# An antibody Fv against a glyoxalase superfamily protein

The target was a Glyoxalase/Bleomycin resistance/Dioxygenase superfamily protein from the Brucella/Ochrobactrum group.

Target sequence: MNIIAHVEIPVTDIDRAIAFYSDVFRVGFGKIAEIHGNRMAYFPFEEGKEGASCALAEGEVYVPTVNGAIIYFSVTDIDAVIARATAIGSDLLFPKTALPDGGFVAEILDSEGNRIAIQQL

Starting Fv, numbered sequentially along each chain: VH: QVQLQESGPGLVKPSETLSLTCTVSGFSKYLNAVHWVRQAPGKGLEWLGVISPDGNSDYNTPFTSRLTISVDTSKNQFSLKLSSVTAADTAVYYCARFGPGDEHHWGQGTLVTVSS VL: EIVLTQSPDFQSVTPKEKVTITCRASQSVDFFLHWYQQKPDQSPKLLIKHADELVSGIPSRFSGSGSGTDFTLTINSLEAEDAATYYCQQTDEIPFTFGQGTKLEIK

Every structure and binding effect described here was computed, not measured.

## Heavy-chain CDR-H1 and CDR-H2

Engineered into the starting parent sequence, heavy-chain N56D was predicted to loosen binding greatly. Asn56 had hydrogen-bonded to target Thr86 and rested against it, whereas the mutant could not be placed reliably on the target. Aspartate keeps the shape but adds a charge and lacks the amide donor, and either change may have mattered.

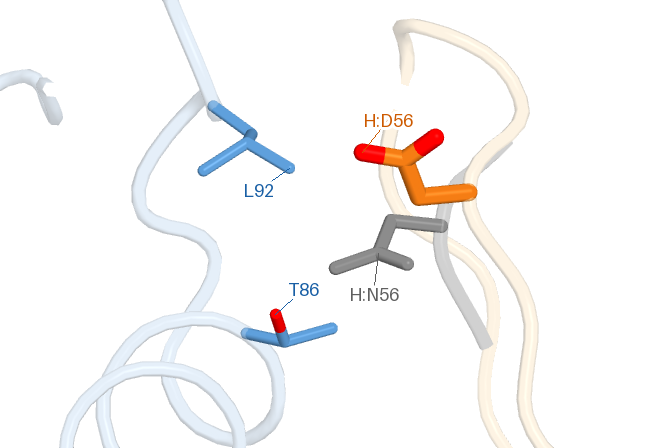
Heavy-chain N56D near target Thr86 and Leu92, with the old side chain gray, the new one orange and target residues blue. These views use one predicted model apiece and draw its polar contacts as dashes; the text follows the consensus of the predictions, so the two can differ.

With heavy-chain A33S and light-chain F96T in place, the binder fell far below the parent sequence in predicted affinity. Ala33 had touched target Ile88, and Phe96 target Ala87. No dependable complex emerged. Both substitutions put hydroxyls at nonpolar contacts, but their effects could not be separated.

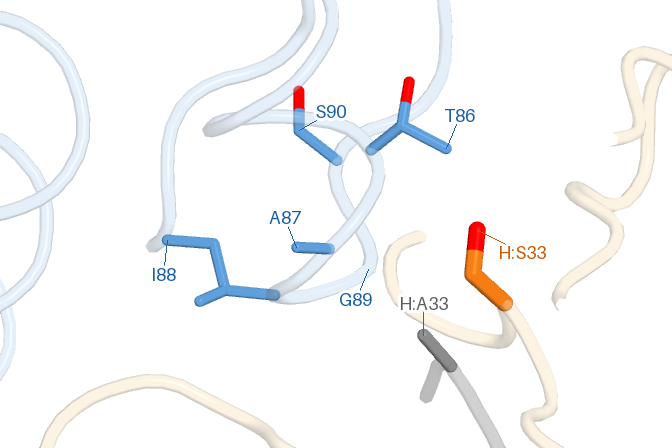
Heavy-chain A33S beside target Ala87, Ile88 and Gly89.

Heavy-chain S52R was predicted to disfavor complex formation. Ser52 had lain against target Gly89, a close approach that probably left little room for arginine, although the mutant's placement was uncertain.

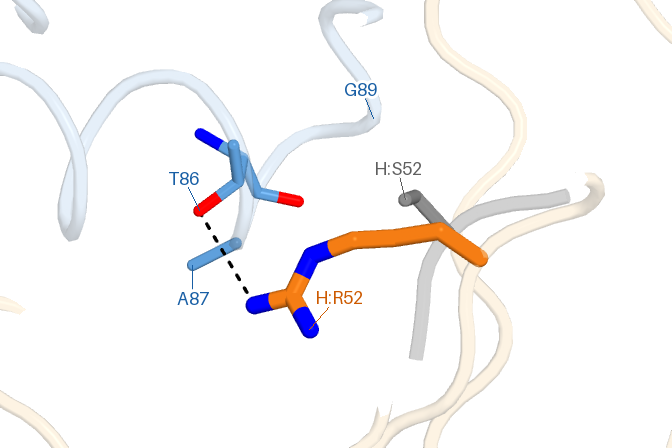
Heavy-chain S52R with target Thr86, Ala87 and Gly89.

Introduced together, heavy-chain H35Y/S52A sharply weakened modelled binding. His35 had contacted target Ala87 and hydrogen-bonded to its backbone, while Ser52 had met target Gly89. The mutant gave no trustworthy structure. The larger tyrosine may have broken the histidine's bond, but a cost from alanine could not be excluded.

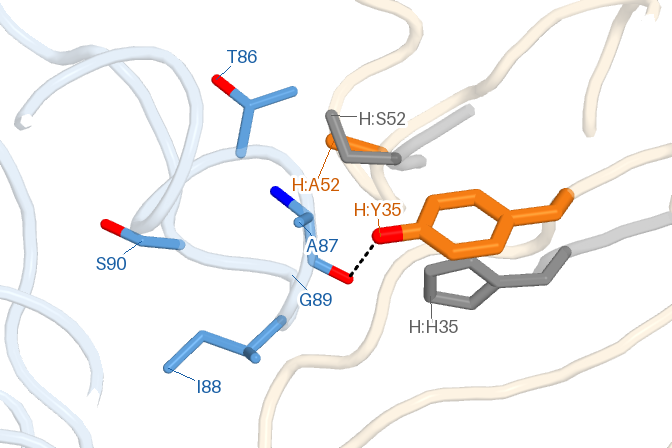
Heavy-chain H35Y/S52A along target Thr86 to Ser90.

With heavy-chain L31Y, the binder was expected to underperform the parent sequence. Leu31 had nestled among target Phe20, Ile88, Ser90 and Ser111. The new contacts were unresolved, but a rigid, hydroxyl-tipped ring plausibly fitted this niche less well.

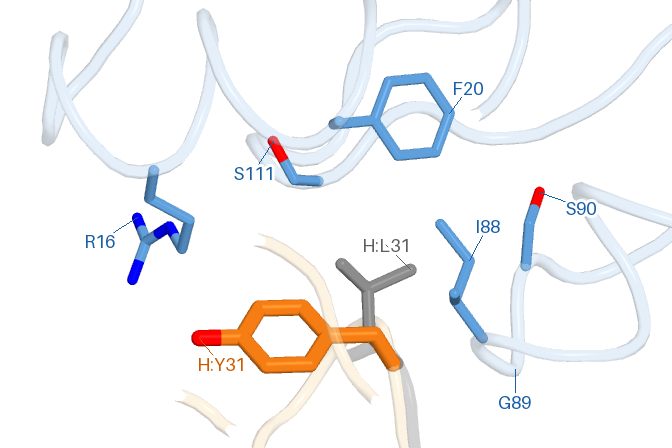
Heavy-chain L31Y among target Phe20, Ile88, Ser90 and Ser111.

Heavy-chain Y30K likely disfavored complex formation, according to the prediction. Tyr30 had covered target Leu109, Glu112 and Gly113. Lysine might have paired with that glutamate, yet no convincing arrangement appeared, suggesting that the ring's broad surface mattered more than a complementary charge.

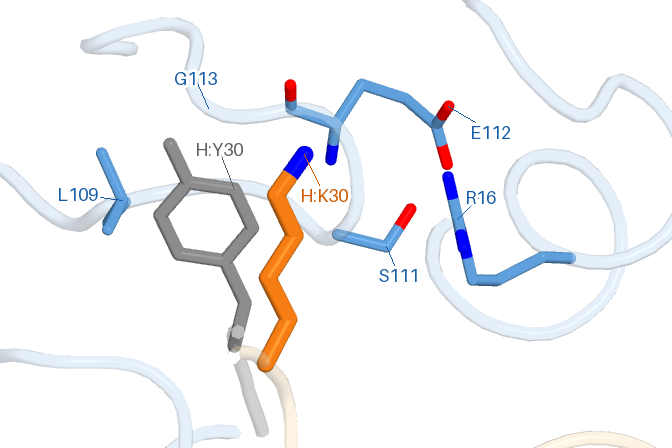
Heavy-chain Y30K near target Leu109, Glu112 and Gly113.

Built into the parent sequence, heavy-chain A33Y loosened predicted binding severely. Ala33 had sat against target Ile88, and the mutant had no well-defined position on the target. The site was probably too confined for an aromatic ring.

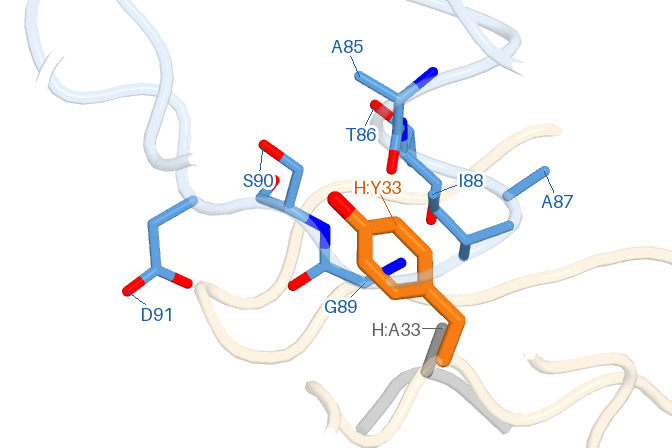
Heavy-chain A33Y, laid onto the earlier design's pose, with target Ala85 to Asp91.

With heavy-chain D54N in place, the binder was predicted to outbind the parent sequence by a wide margin. Asp54 had hydrogen-bonded to the backbone of target Leu92, but had also pressed its negative charge against target Asp91. Asn54 gave up that bond and kept the Asp91 contact. Heavy-chain Ser52 gained a hydrogen bond to target Asp91, and heavy-chain Pro100 reached target Phe20. Relief of charge repulsion was the likeliest explanation, and this mutant became the parent sequence.

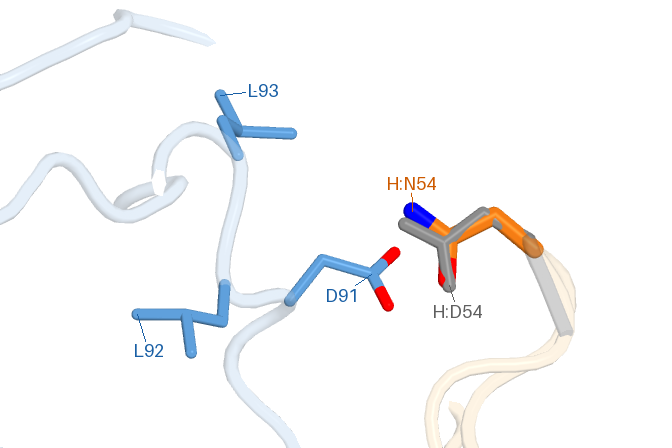
Heavy-chain D54N, with the old binder laid onto the new pose, beside target Asp91, Leu92 and Leu93.

## Heavy-chain CDR-H3 and light-chain CDR-L1

Heavy-chain P100R with light-chain F31L was computed to disfavor complex formation strongly. Pro100 had rested on Ala19 and Phe20 in a target helix, and Phe31 on target Arg26. The mutant could not be positioned with confidence. A long, charged side chain at a compact nonpolar contact was one possible cause, and loss of the aromatic ring another.

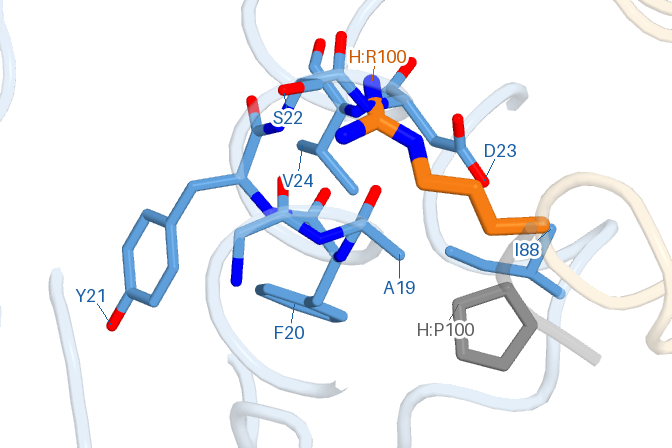
Heavy-chain P100R, laid onto the earlier design's pose, near target Ala19, Phe20, Asp23 and Ile88.

Engineered into the parent sequence, heavy-chain G101V and light-chain F31E greatly reduced predicted affinity. The Gly101 backbone had hydrogen-bonded to target Asp23, and Phe31 had leaned on target Arg26. No reliable geometry remained to inspect. Valine may have distorted the loop, or glutamate may have replaced the ring poorly despite the nearby arginine.

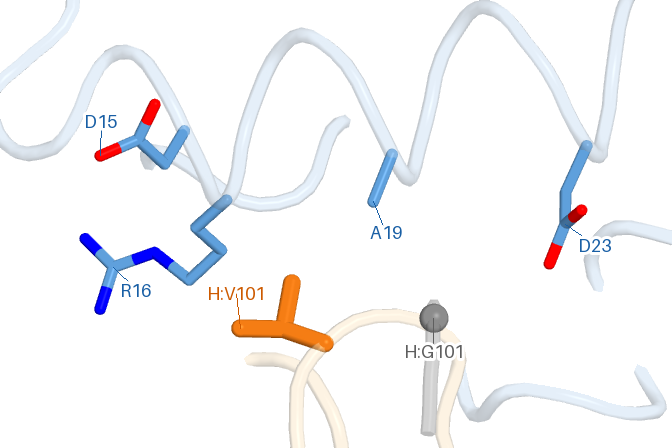
Heavy-chain G101V with target Arg16, Ala19 and Asp23.

Carrying heavy-chain G99W, the binder trailed the parent sequence badly in modelled binding. Gly99 had only grazed target Ile88, whereas tryptophan contacted target Arg16, Ala19 and Ile88. The binder shifted, however: heavy-chain Leu31 and Ala33 traded target Gly89 for Ile88, and heavy-chain Ser52 lost its bond to target Asp91. The added packing apparently came at the expense of the surrounding fit.

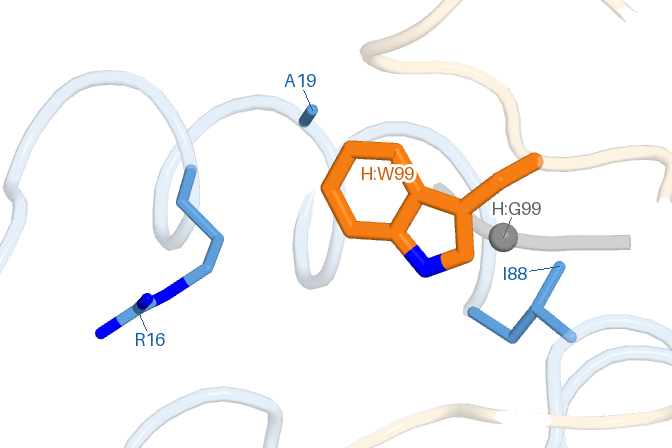
Heavy-chain G99W beside target Arg16, Ala19 and Ile88.

Light-chain F32Y was predicted to favor complex formation. In the current parent sequence, Phe32 had lain against target Arg84. Tyrosine kept that contact, added one with target Asp23 and hydrogen-bonded to that residue's backbone. The hydroxyl seemed to supply a polar anchor without sacrificing the ring, and F32Y was carried forward alongside heavy-chain D54N.

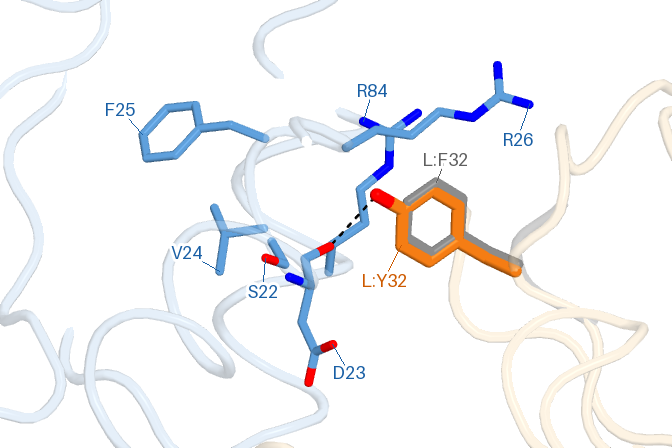
Light-chain F32Y with target Asp23, Arg26 and Arg84.

## The loops facing target Ala83 to Leu92

Added to the parent sequence, heavy-chain P53G and light-chain F31K loosened predicted binding. Gly53, like the proline, only brushed target Asp91, while Lys31 lost the ring's contact with target Arg26 and found no lasting partner. Heavy-chain Asn32 gained a backbone hydrogen bond with target Gly89, and heavy-chain Asn54 gained bonds to target Asp91 and Leu92. Against this, heavy-chain Ala33, Ser52 and Pro100 lost interactions with target Gly89, Asp91 and Phe20, respectively. The losses apparently outweighed the gains.

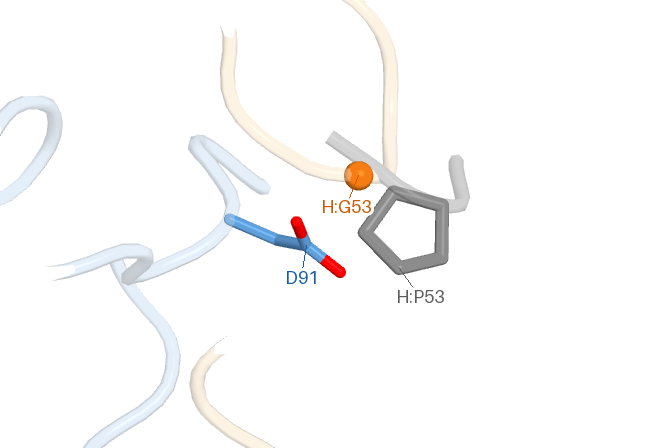
Heavy-chain P53G next to target Asp91.

With heavy-chain G99I and light-chain E93D in place, the binder was expected to bind far less well than the parent sequence. Ile99 made fuller contact with target Ile88 than glycine had, and Asp93 lost the glutamate's marginal contact with target Ala83. The binder moved, so that heavy-chain Lys29 formed a salt bridge with target Asp13 while heavy-chain Tyr30 left target Leu109, Ser111 and Glu112. The parallel with G99W suggested that bulk at heavy-chain position 99 displaced the interface.

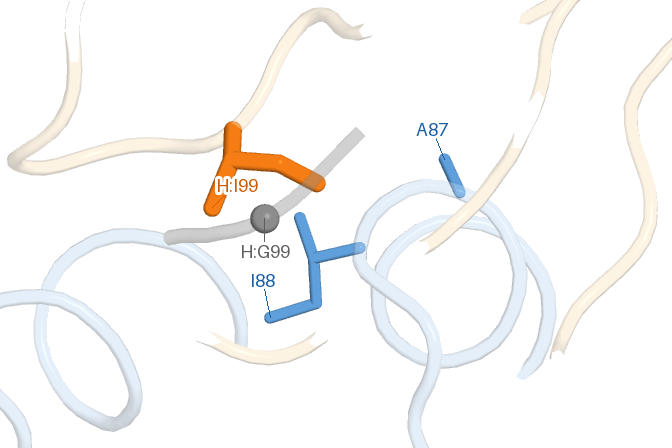
Heavy-chain G99I near target Ala87 and Ile88.

Heavy-chain N32D/F98P strongly disfavored the modelled complex. Asp32, like asparagine, only skimmed target Gly89. Phe98 had lightly touched target Ala87, Ile88 and Gly89, and proline reached only Ala87. Elsewhere, heavy-chain Ser52 lost its bond to target Asp91, and light-chain Asp30 its salt bridge with target Arg84. The faint contacts at the substituted sites did not explain so large an effect.

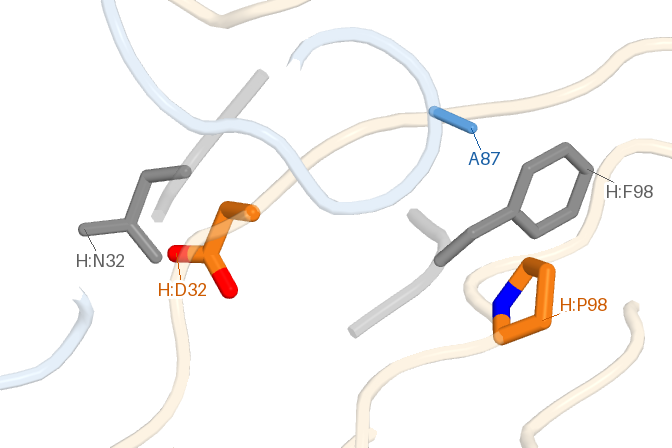
Heavy-chain N32D/F98P with target Ala87.

Engineered into the parent sequence, heavy-chain P53G/D58Y tightened predicted binding. Asp58 had scarcely reached target Thr86, whereas Tyr58 lay across Ala83 and Thr86 on the target helix. The Gly53 backbone hydrogen-bonded to target Asp91, which proline had only brushed. Heavy-chain Asn32 and Asn54 gained the same bonds as in the earlier P53G mutant, hinting that glycine let the loops settle differently. Heavy-chain Ala33 lost contact with target Gly89, and light-chain Asp30 its salt bridge with target Arg26. Neither substitution was tested alone, so the credit belonged to the pair, and both entered the parent sequence.

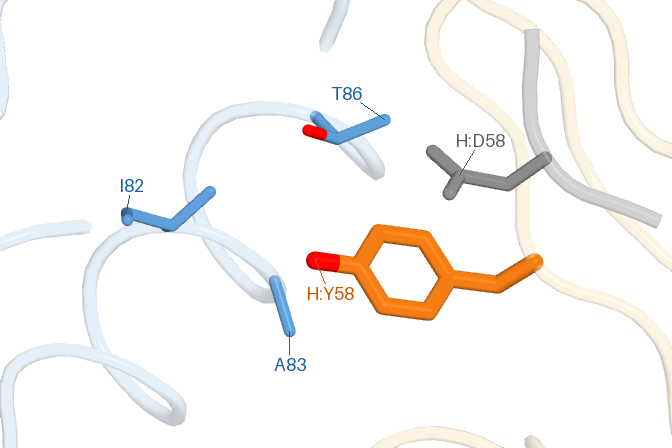
Heavy-chain D58Y beside target Ile82, Ala83 and Thr86.

With heavy-chain N54S in place, the binder roughly matched the parent sequence in predicted affinity. Serine reproduced asparagine's packing on target Asp91 and its hydrogen bonds to Asp91 and Leu92, although heavy-chain Gly53 lost its own bond to target Asp91. Either small, neutral polar residue seemed acceptable, and Asn54 was retained.

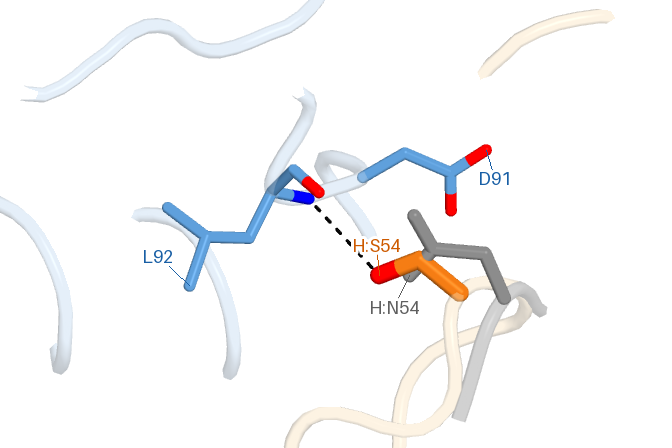
Heavy-chain N54S with target Asp91 and Leu92.

## The interface as a whole

The best design combined heavy-chain P53G/D54N/D58Y with light-chain F32Y. It was predicted to bind far better than the starting Fv, and its interface was modelled with confidence.

Final sequence: VH: QVQLQESGPGLVKPSETLSLTCTVSGFSKYLNAVHWVRQAPGKGLEWLGVISGNGNSYYNTPFTSRLTISVDTSKNQFSLKLSSVTAADTAVYYCARFGPGDEHHWGQGTLVTVSS VL: EIVLTQSPDFQSVTPKEKVTITCRASQSVDFYLHWYQQKPDQSPKLLIKHADELVSGIPSRFSGSGSGTDFTLTINSLEAEDAATYYCQQTDEIPFTFGQGTKLEIK

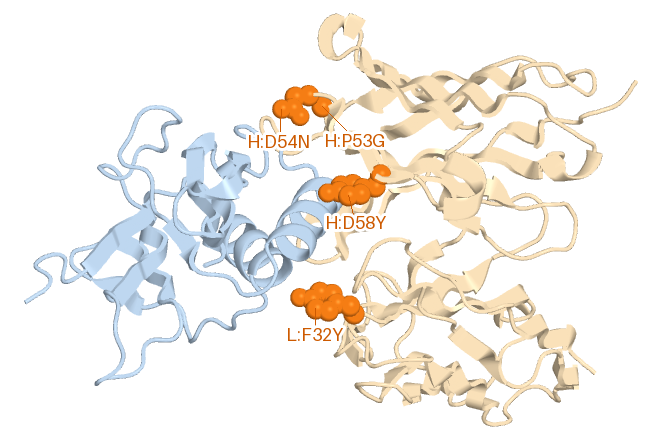
The whole final complex, with the target pale blue, the binder pale orange and side chains that differ from the start as orange spheres.

The predictions favored a close fit along target Ala83 to Leu92. On the heavy chain, this meant neutral asparagine or serine at position 54 beside target Asp91, asparagine at 56 against target Thr86, and glycine at 53 together with tyrosine at 58. Heavy-chain His35 and light-chain Phe96 held target Ala87, although neither was varied alone. Nearby, the preferred heavy-chain residues were aromatic Tyr30 and aliphatic Leu31.

Around target Ala19 to Arg26, the predictions favored a ring able to hydrogen-bond at light-chain position 32, and light-chain Asp92 supplied a salt bridge to target Arg26. Paired substitutions gave less direct support for keeping heavy-chain Pro100 and Gly101 and light-chain Phe31.

The changes to avoid were clearest on the heavy chain: negative charge at 54 or 56, lysine at 30, tyrosine at 31, and large side chains at 33, 52 or 99. Added bulk accompanied better predicted binding only where it extended the interface without displacing the binder.